Q: What surface of the target does this binder cover?

A: A long, mostly hydrophobic face formed by the helices of a WXG100 family type VII secretion target from Chloroflexota. The 80-residue minibinder lays two helices along it. All structures and binding changes here come from computational modelling, not from measurement.

Q: The target sequence is: MFSHEEIKLDYGMAEAMIQSFKAGHQELQQASGNMKKIADQLESGALLGKGGEAFVDAINGGLVPSINKLAEKFEELAGDVQDAVRFMQQADKRAKSKF

The starting binder is: MKKPIKKLEKSVKATKKAIKKVKKKLKKLLKKNKKKGDDEEDEAEYILIALAERAIKDIEAMKQELKIFEKFADEFEEAA

Here is the predicted structure of the unmutated complex.
Amino acid sequence: MFSHEEIKLDYGMAEAMIQSFKAGHQELQQASGNMKKIADQLESGALLGKGGEAFVDAINGGLVPSINKLAEKFEELAGDVQDAVRFMQQADKRAKSKF
Amino acid sequence: MKKPIKKLEKSVKATKKAIKKVKKKLKKLLKKNKKKGDDEEDEAEYILIALAERAIKDIEAMKQELKIFEKFADEFEEAA
Repeated sequence: MFSHEEIKLDYGMAEAMIQSFKAGHQELQQASGNMKKIADQLESGALLGKGGEAFVDAINGGLVPSINKLAEKFEELAGDVQDAVRFMQQADKRAKSKF
Repeated sequence: MKKPIKKLEKSVKATKKAIKKVKKKLKKLLKKNKKKGDDEEDEAEYILIALAERAIKDIEAMKQELKIFEKFADEFEEAA
């Protein structure tokens, strides 16, 4: 009786997770590109002493790789949630196919 | 410089908030299902909660890195 309503809520929560990870992934990809553009502008603007070079290096060697790593983790998490959805759907099909 | 960093902070914070909200709802369902003994429902909820916790941990790590970088950006701008 209540298991149909609970299964429906689990699907809804899984879909919300997937959408959150996909939206976050897109935002992180944009942030990575924006930070790369900022680093390029600083280099081409010739505002470089050792402090400026270190700041550009912190962007390119630290921040951008960290953003890209989180974006990859969000893509992986979305896939893992999708796999959990497939597991729920297979269990649901077995229950319904029972004669 | 601060504007792009703050946009990124806002974005990861929004994602964390959405995942935390889903995690809370899943934990409430888990308590309800435990009393009814629905093991198959419990397994799916445990998996989703674990994935939410992984995401929150990764977001917290990024937030800490953003704080450090923001301090470097402030110091660079003051020194220039």

How does F to M at binder position 72 change affinity for the target?

A: It probably leaves it unchanged. In the second helix, F72 only grazes the target's F55, while methionine rests against F55 and A58. The closer contact brings no clear advantage, so the start remains the working design.

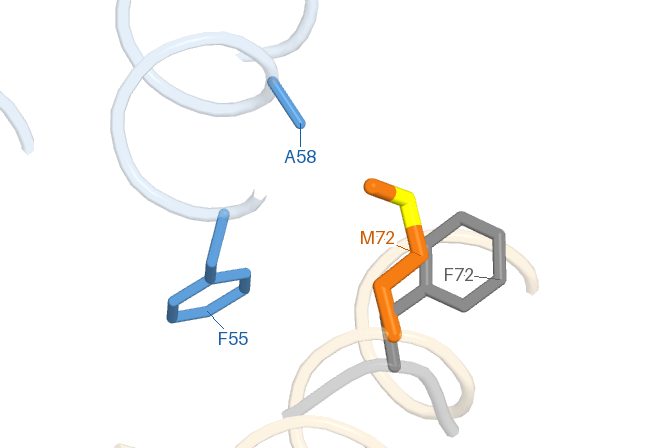
F to M at position 72, with the old side chain gray, the new one orange, and target residues F55 and A58 blue. Here and below, any dashes link polar atoms that lie close in one sampled model; the text follows the consensus of the predictions, so the two can differ.

Q: Is L to Y at position 8 neutral for binding?

A: No, it is predicted to be strongly detrimental. L8, in the first helix, sits against the target's A31 and I67. Tyrosine keeps both and reaches L28, but its bulky, polar-tipped ring may suit this hydrophobic patch poorly. Leucine stays.

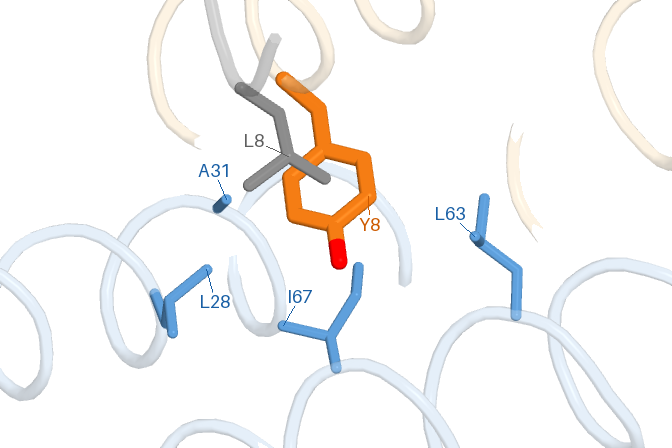
L to Y at position 8, with target residues L28, A31, L63 and I67.

Q: Is A to L at position 55 harmful or helpful to the complex?

A: Very harmful, by prediction. A55, in the second helix, lies against the target's F21, and the leucine variant cannot be placed reliably. There is probably room for only a small side chain, and alanine is kept.

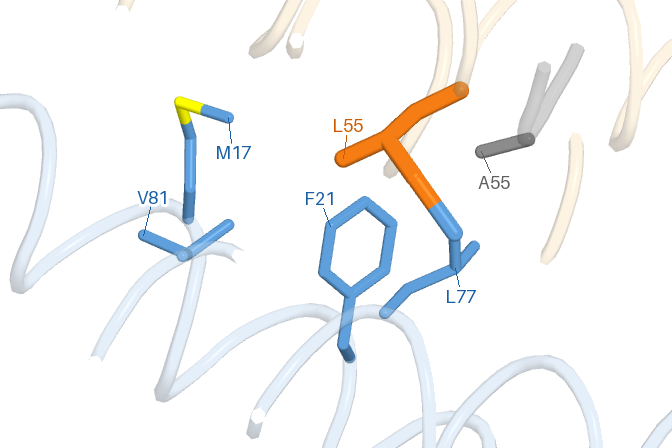
A to L at position 55, with target residues M17, F21, L77 and V81.

Q: Does L to K at position 26 make a better or a worse binder?

A: A far worse one is predicted. L26, in the first helix, covers the target's M13, and with lysine no dependable binding arrangement emerges. A charge is presumably unwelcome against that methionine. The edit is dropped.

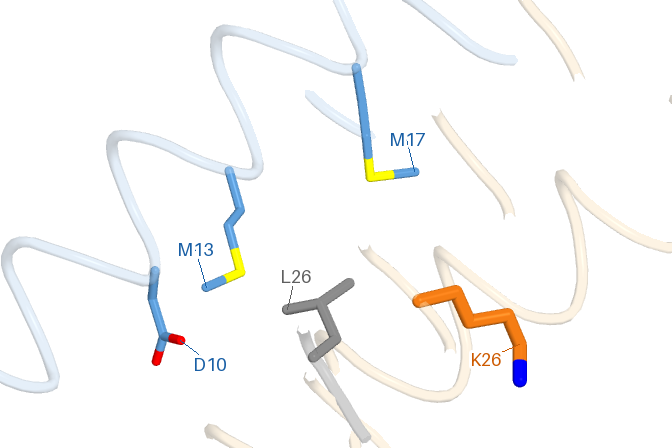
L to K at position 26, overlaid on the earlier design's pose, with target residues D10, M13 and M17.

Q: What does V to A at position 22 do to affinity?

A: It probably lowers it. V22, in the first helix, touches the target's M13 and M17, whereas alanine reaches only M17. The binder's I19 also loses target M17, and its L48 loses target A14, suggesting that the short side chain loosens the surrounding packing. Valine stays.

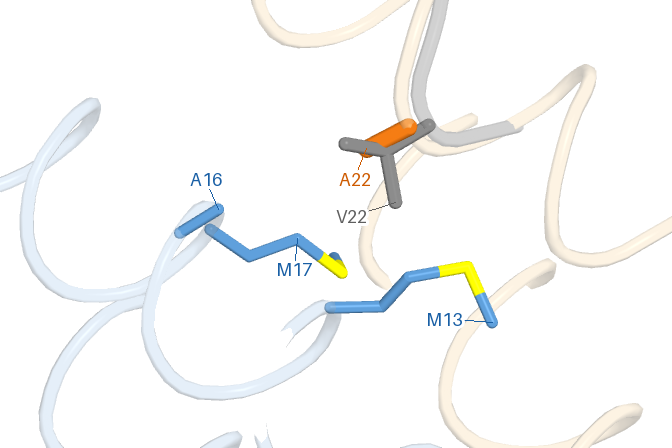
V to A at position 22, with target residues M13, A16 and M17.

Q: Is K to R at position 32 a neutral edit?

A: Yes, it is expected to be. This first-helix position keeps its positive charge, and neither side chain makes lasting contact with the target. The working design is unchanged.

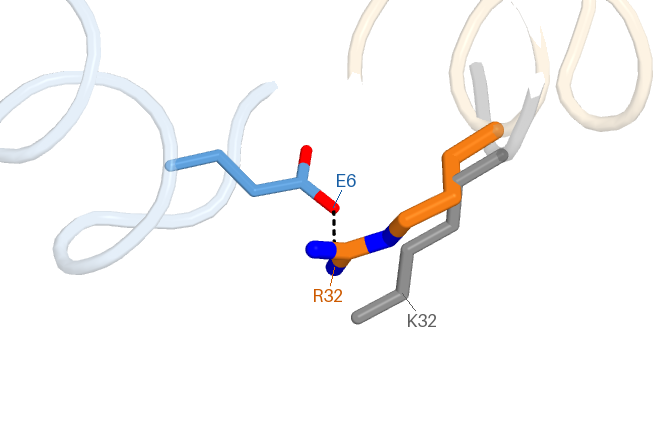
K to R at position 32, with target residue E6.

Q: Does V to I at position 12 harm or help the complex?

A: It is predicted to help, and this variant becomes the working design. Both side chains merely brush the target's L28 and L70 from the first helix, and the binder's L8 loses contact with target A31. The contacts don't explain the gain.

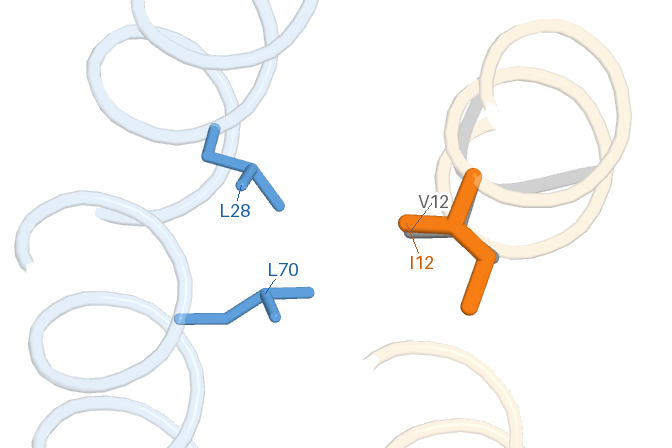
V to I at position 12, with target residues L28 and L70.

Q: With I12 in place, is the binder better or worse for V to E at position 22?

A: Neither; predicted binding stays comparable, so valine is retained. Glutamate keeps the target's M17 and trades M13 for A16. Since alanine also loses M13, that loss alone seems not to be decisive. Glutamate's longer carbon stem may supply packing that alanine cannot.

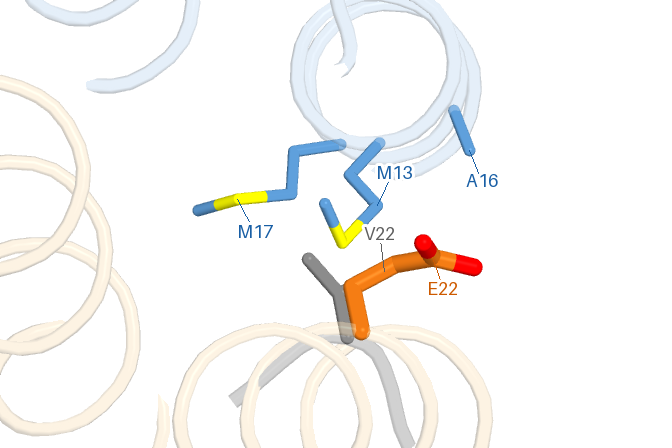
V to E at position 22, with target residues M13, A16 and M17.

Q: How does A to Q at position 80 affect affinity?

A: It probably raises it, and Q80 joins I12 in the working design. Neither residue, in the loop at the binder's C-terminus, touches the target consistently, so the contacts offer no reason for the improvement.

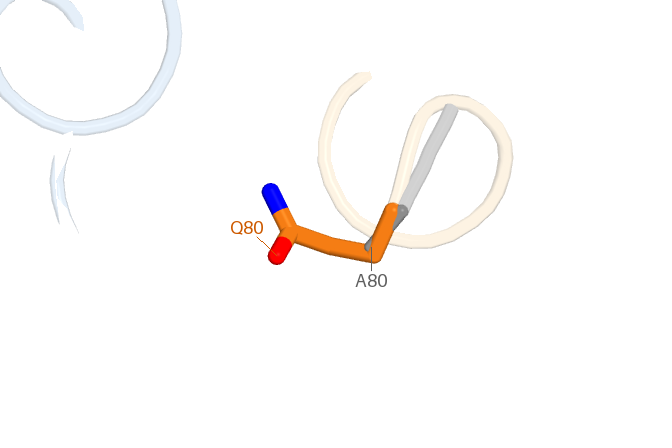
A to Q at position 80, with no target residue close enough to be drawn.

Q: As far as binding goes, is L to F at position 8 neutral?

A: No, it is modelled as detrimental. L8 now contacts only the target's I67, and phenylalanine adds L28 and A31. Both aromatic variants touch more yet fare worse, so tyrosine's hydroxyl is unlikely to be the whole problem. A rigid ring may simply fit badly here. Leucine remains.

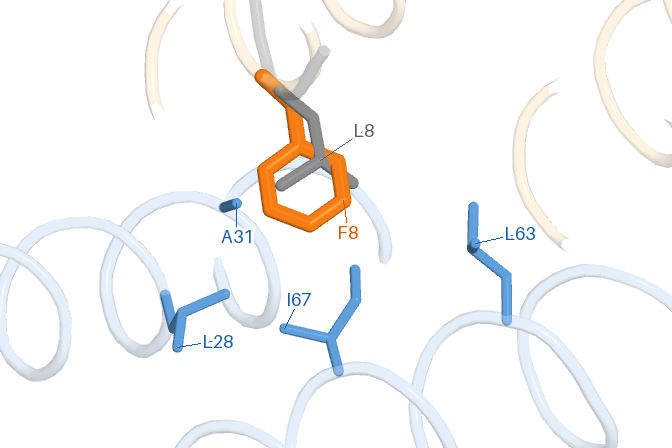
L to F at position 8, with target residues L28, A31, L63 and I67.

Q: Is F to R at position 76 harmful or helpful?

A: Harmful, according to the prediction. Late in the second helix, F76 lies over the target's G51, G52 and F55, while arginine retains only F55. Glycines leave the backbone exposed, which probably suits a flat ring better than a flexible, charged chain. The edit is set aside.

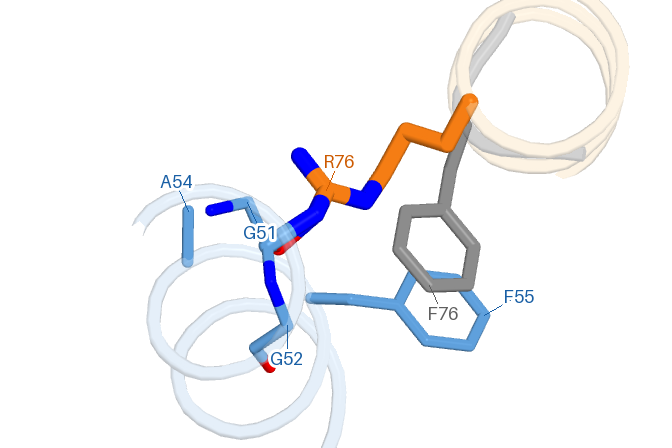
F to R at position 76, with target residues G51, G52, A54 and F55.

Q: Does P to L at position 4 give a better or a worse binder?

A: Neither; computed binding is similar. Early in the first helix, P4 meets the target's I38. Leucine adds N34 and M35, while the binder's M1 swaps target F55 for I59. The broader contact earns no clear benefit, and proline stays.

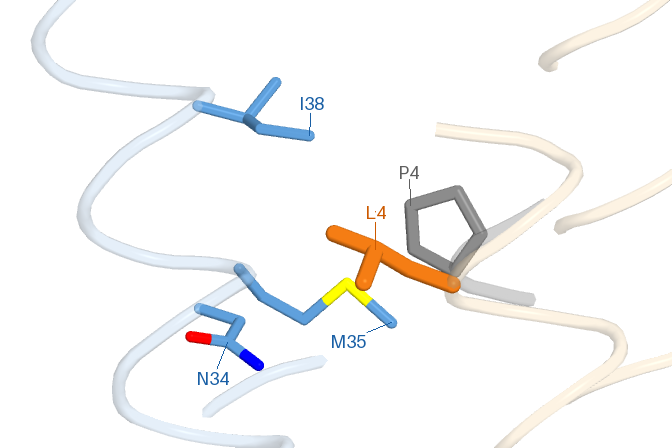
P to L at position 4, with target residues N34, M35 and I38.

Q: How does affinity respond to N to V at position 33?

A: It probably stays about the same. N33, late in the first helix, skims the target's E6, whereas valine settles against M13 and the binder shifts. At the helix's other end, binder M1 and P4 lose target I38, and binder K7 picks it up. Gains and losses may cancel, and the edit is not carried forward.

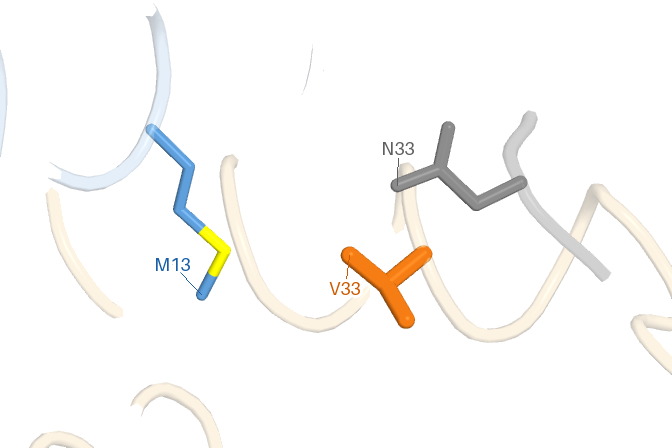
N to V at position 33, with the old binder overlaid on the new pose and target residue M13.

Q: In the current working design, is F to M at position 72 neutral?

A: Yes, it is predicted to be neutral here too. F72 now rests on the target's A54, F55 and A58, and methionine keeps only A58. Either hydrophobic side chain seems adequate, and phenylalanine is kept.

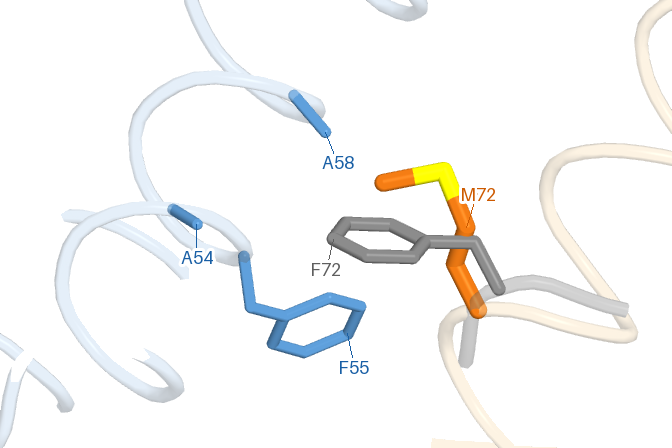
F to M at position 72, with target residues A54, F55 and A58.

Q: Does F to L at position 76 help or harm the complex?

A: It is expected to harm it. Leucine holds on to the target's G51 and F55 but loses G52, as arginine does. Hydrophobicity alone appears insufficient, and the ring's broad face may be what matters. F76 stays.

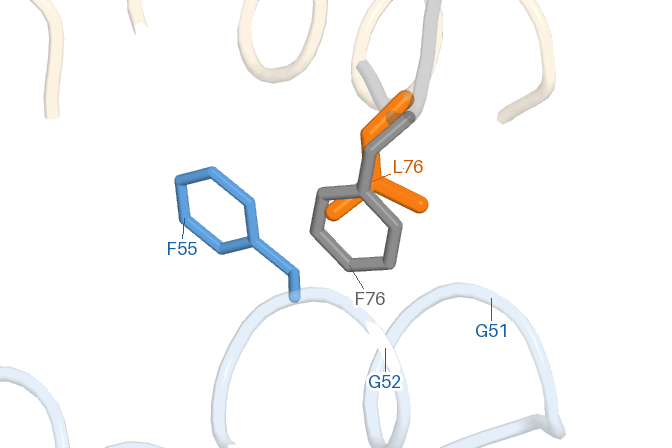
F to L at position 76, with target residues G51, G52 and F55.

Q: Is the binder better or worse with E to H at position 43?

A: Neither; it is predicted to be comparable. E43, early in the second helix, leans on the target's F87, while histidine finds no stable partner. That contact looks dispensable, though a new one between binder L48 and target V81 may compensate. The working design keeps glutamate.

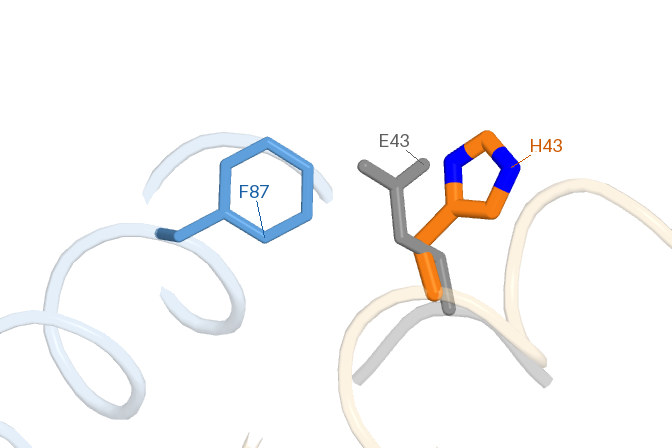
E to H at position 43, with target residue F87.

Q: Which design comes out best overall?

A: The one with V to I at position 12 and A to Q at position 80. It is predicted to bind better than the start, with a confidently modelled interface.

Its sequence is: MKKPIKKLEKSIKATKKAIKKVKKKLKKLLKKNKKKGDDEEDEAEYILIALAERAIKDIEAMKQELKIFEKFADEFEEAQ

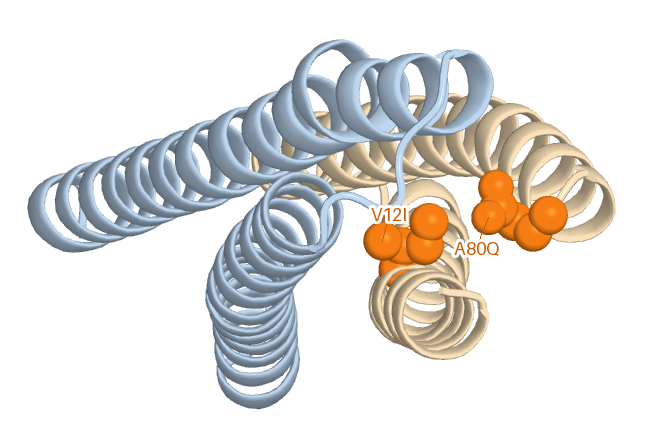
The final complex, with the target pale blue, the binder pale orange, and the edited side chains I12 and Q80 as orange spheres.

Q: What does this target want from a binder?

A: The predictions favor a hydrophobic face with closely matched side-chain sizes. On the binder's first helix, L8 meets target I67, while I19, V22 and L26 cover the target's M13, M17 and F21 patch. On the second, L48, L51, I59, M62 and F69 continue the packing, with small A55 against target F21 and aromatic F76 over target G51, G52 and F55. Modelled salt bridges join binder K36, R54 and D58 to target E6, D80 and K73, respectively, though no variant tests them.

The predictions also favor I12 and Q80, for reasons the contacts leave open, and tolerate the edits at positions 4, 32, 33, 43 and 72, as well as glutamate at 22. They argue against aromatic rings at 8, shrinking 22 to alanine, lysine at 26, leucine's bulk at 55, and giving up the ring at 76. Extra contacts alone do not ensure better predicted binding.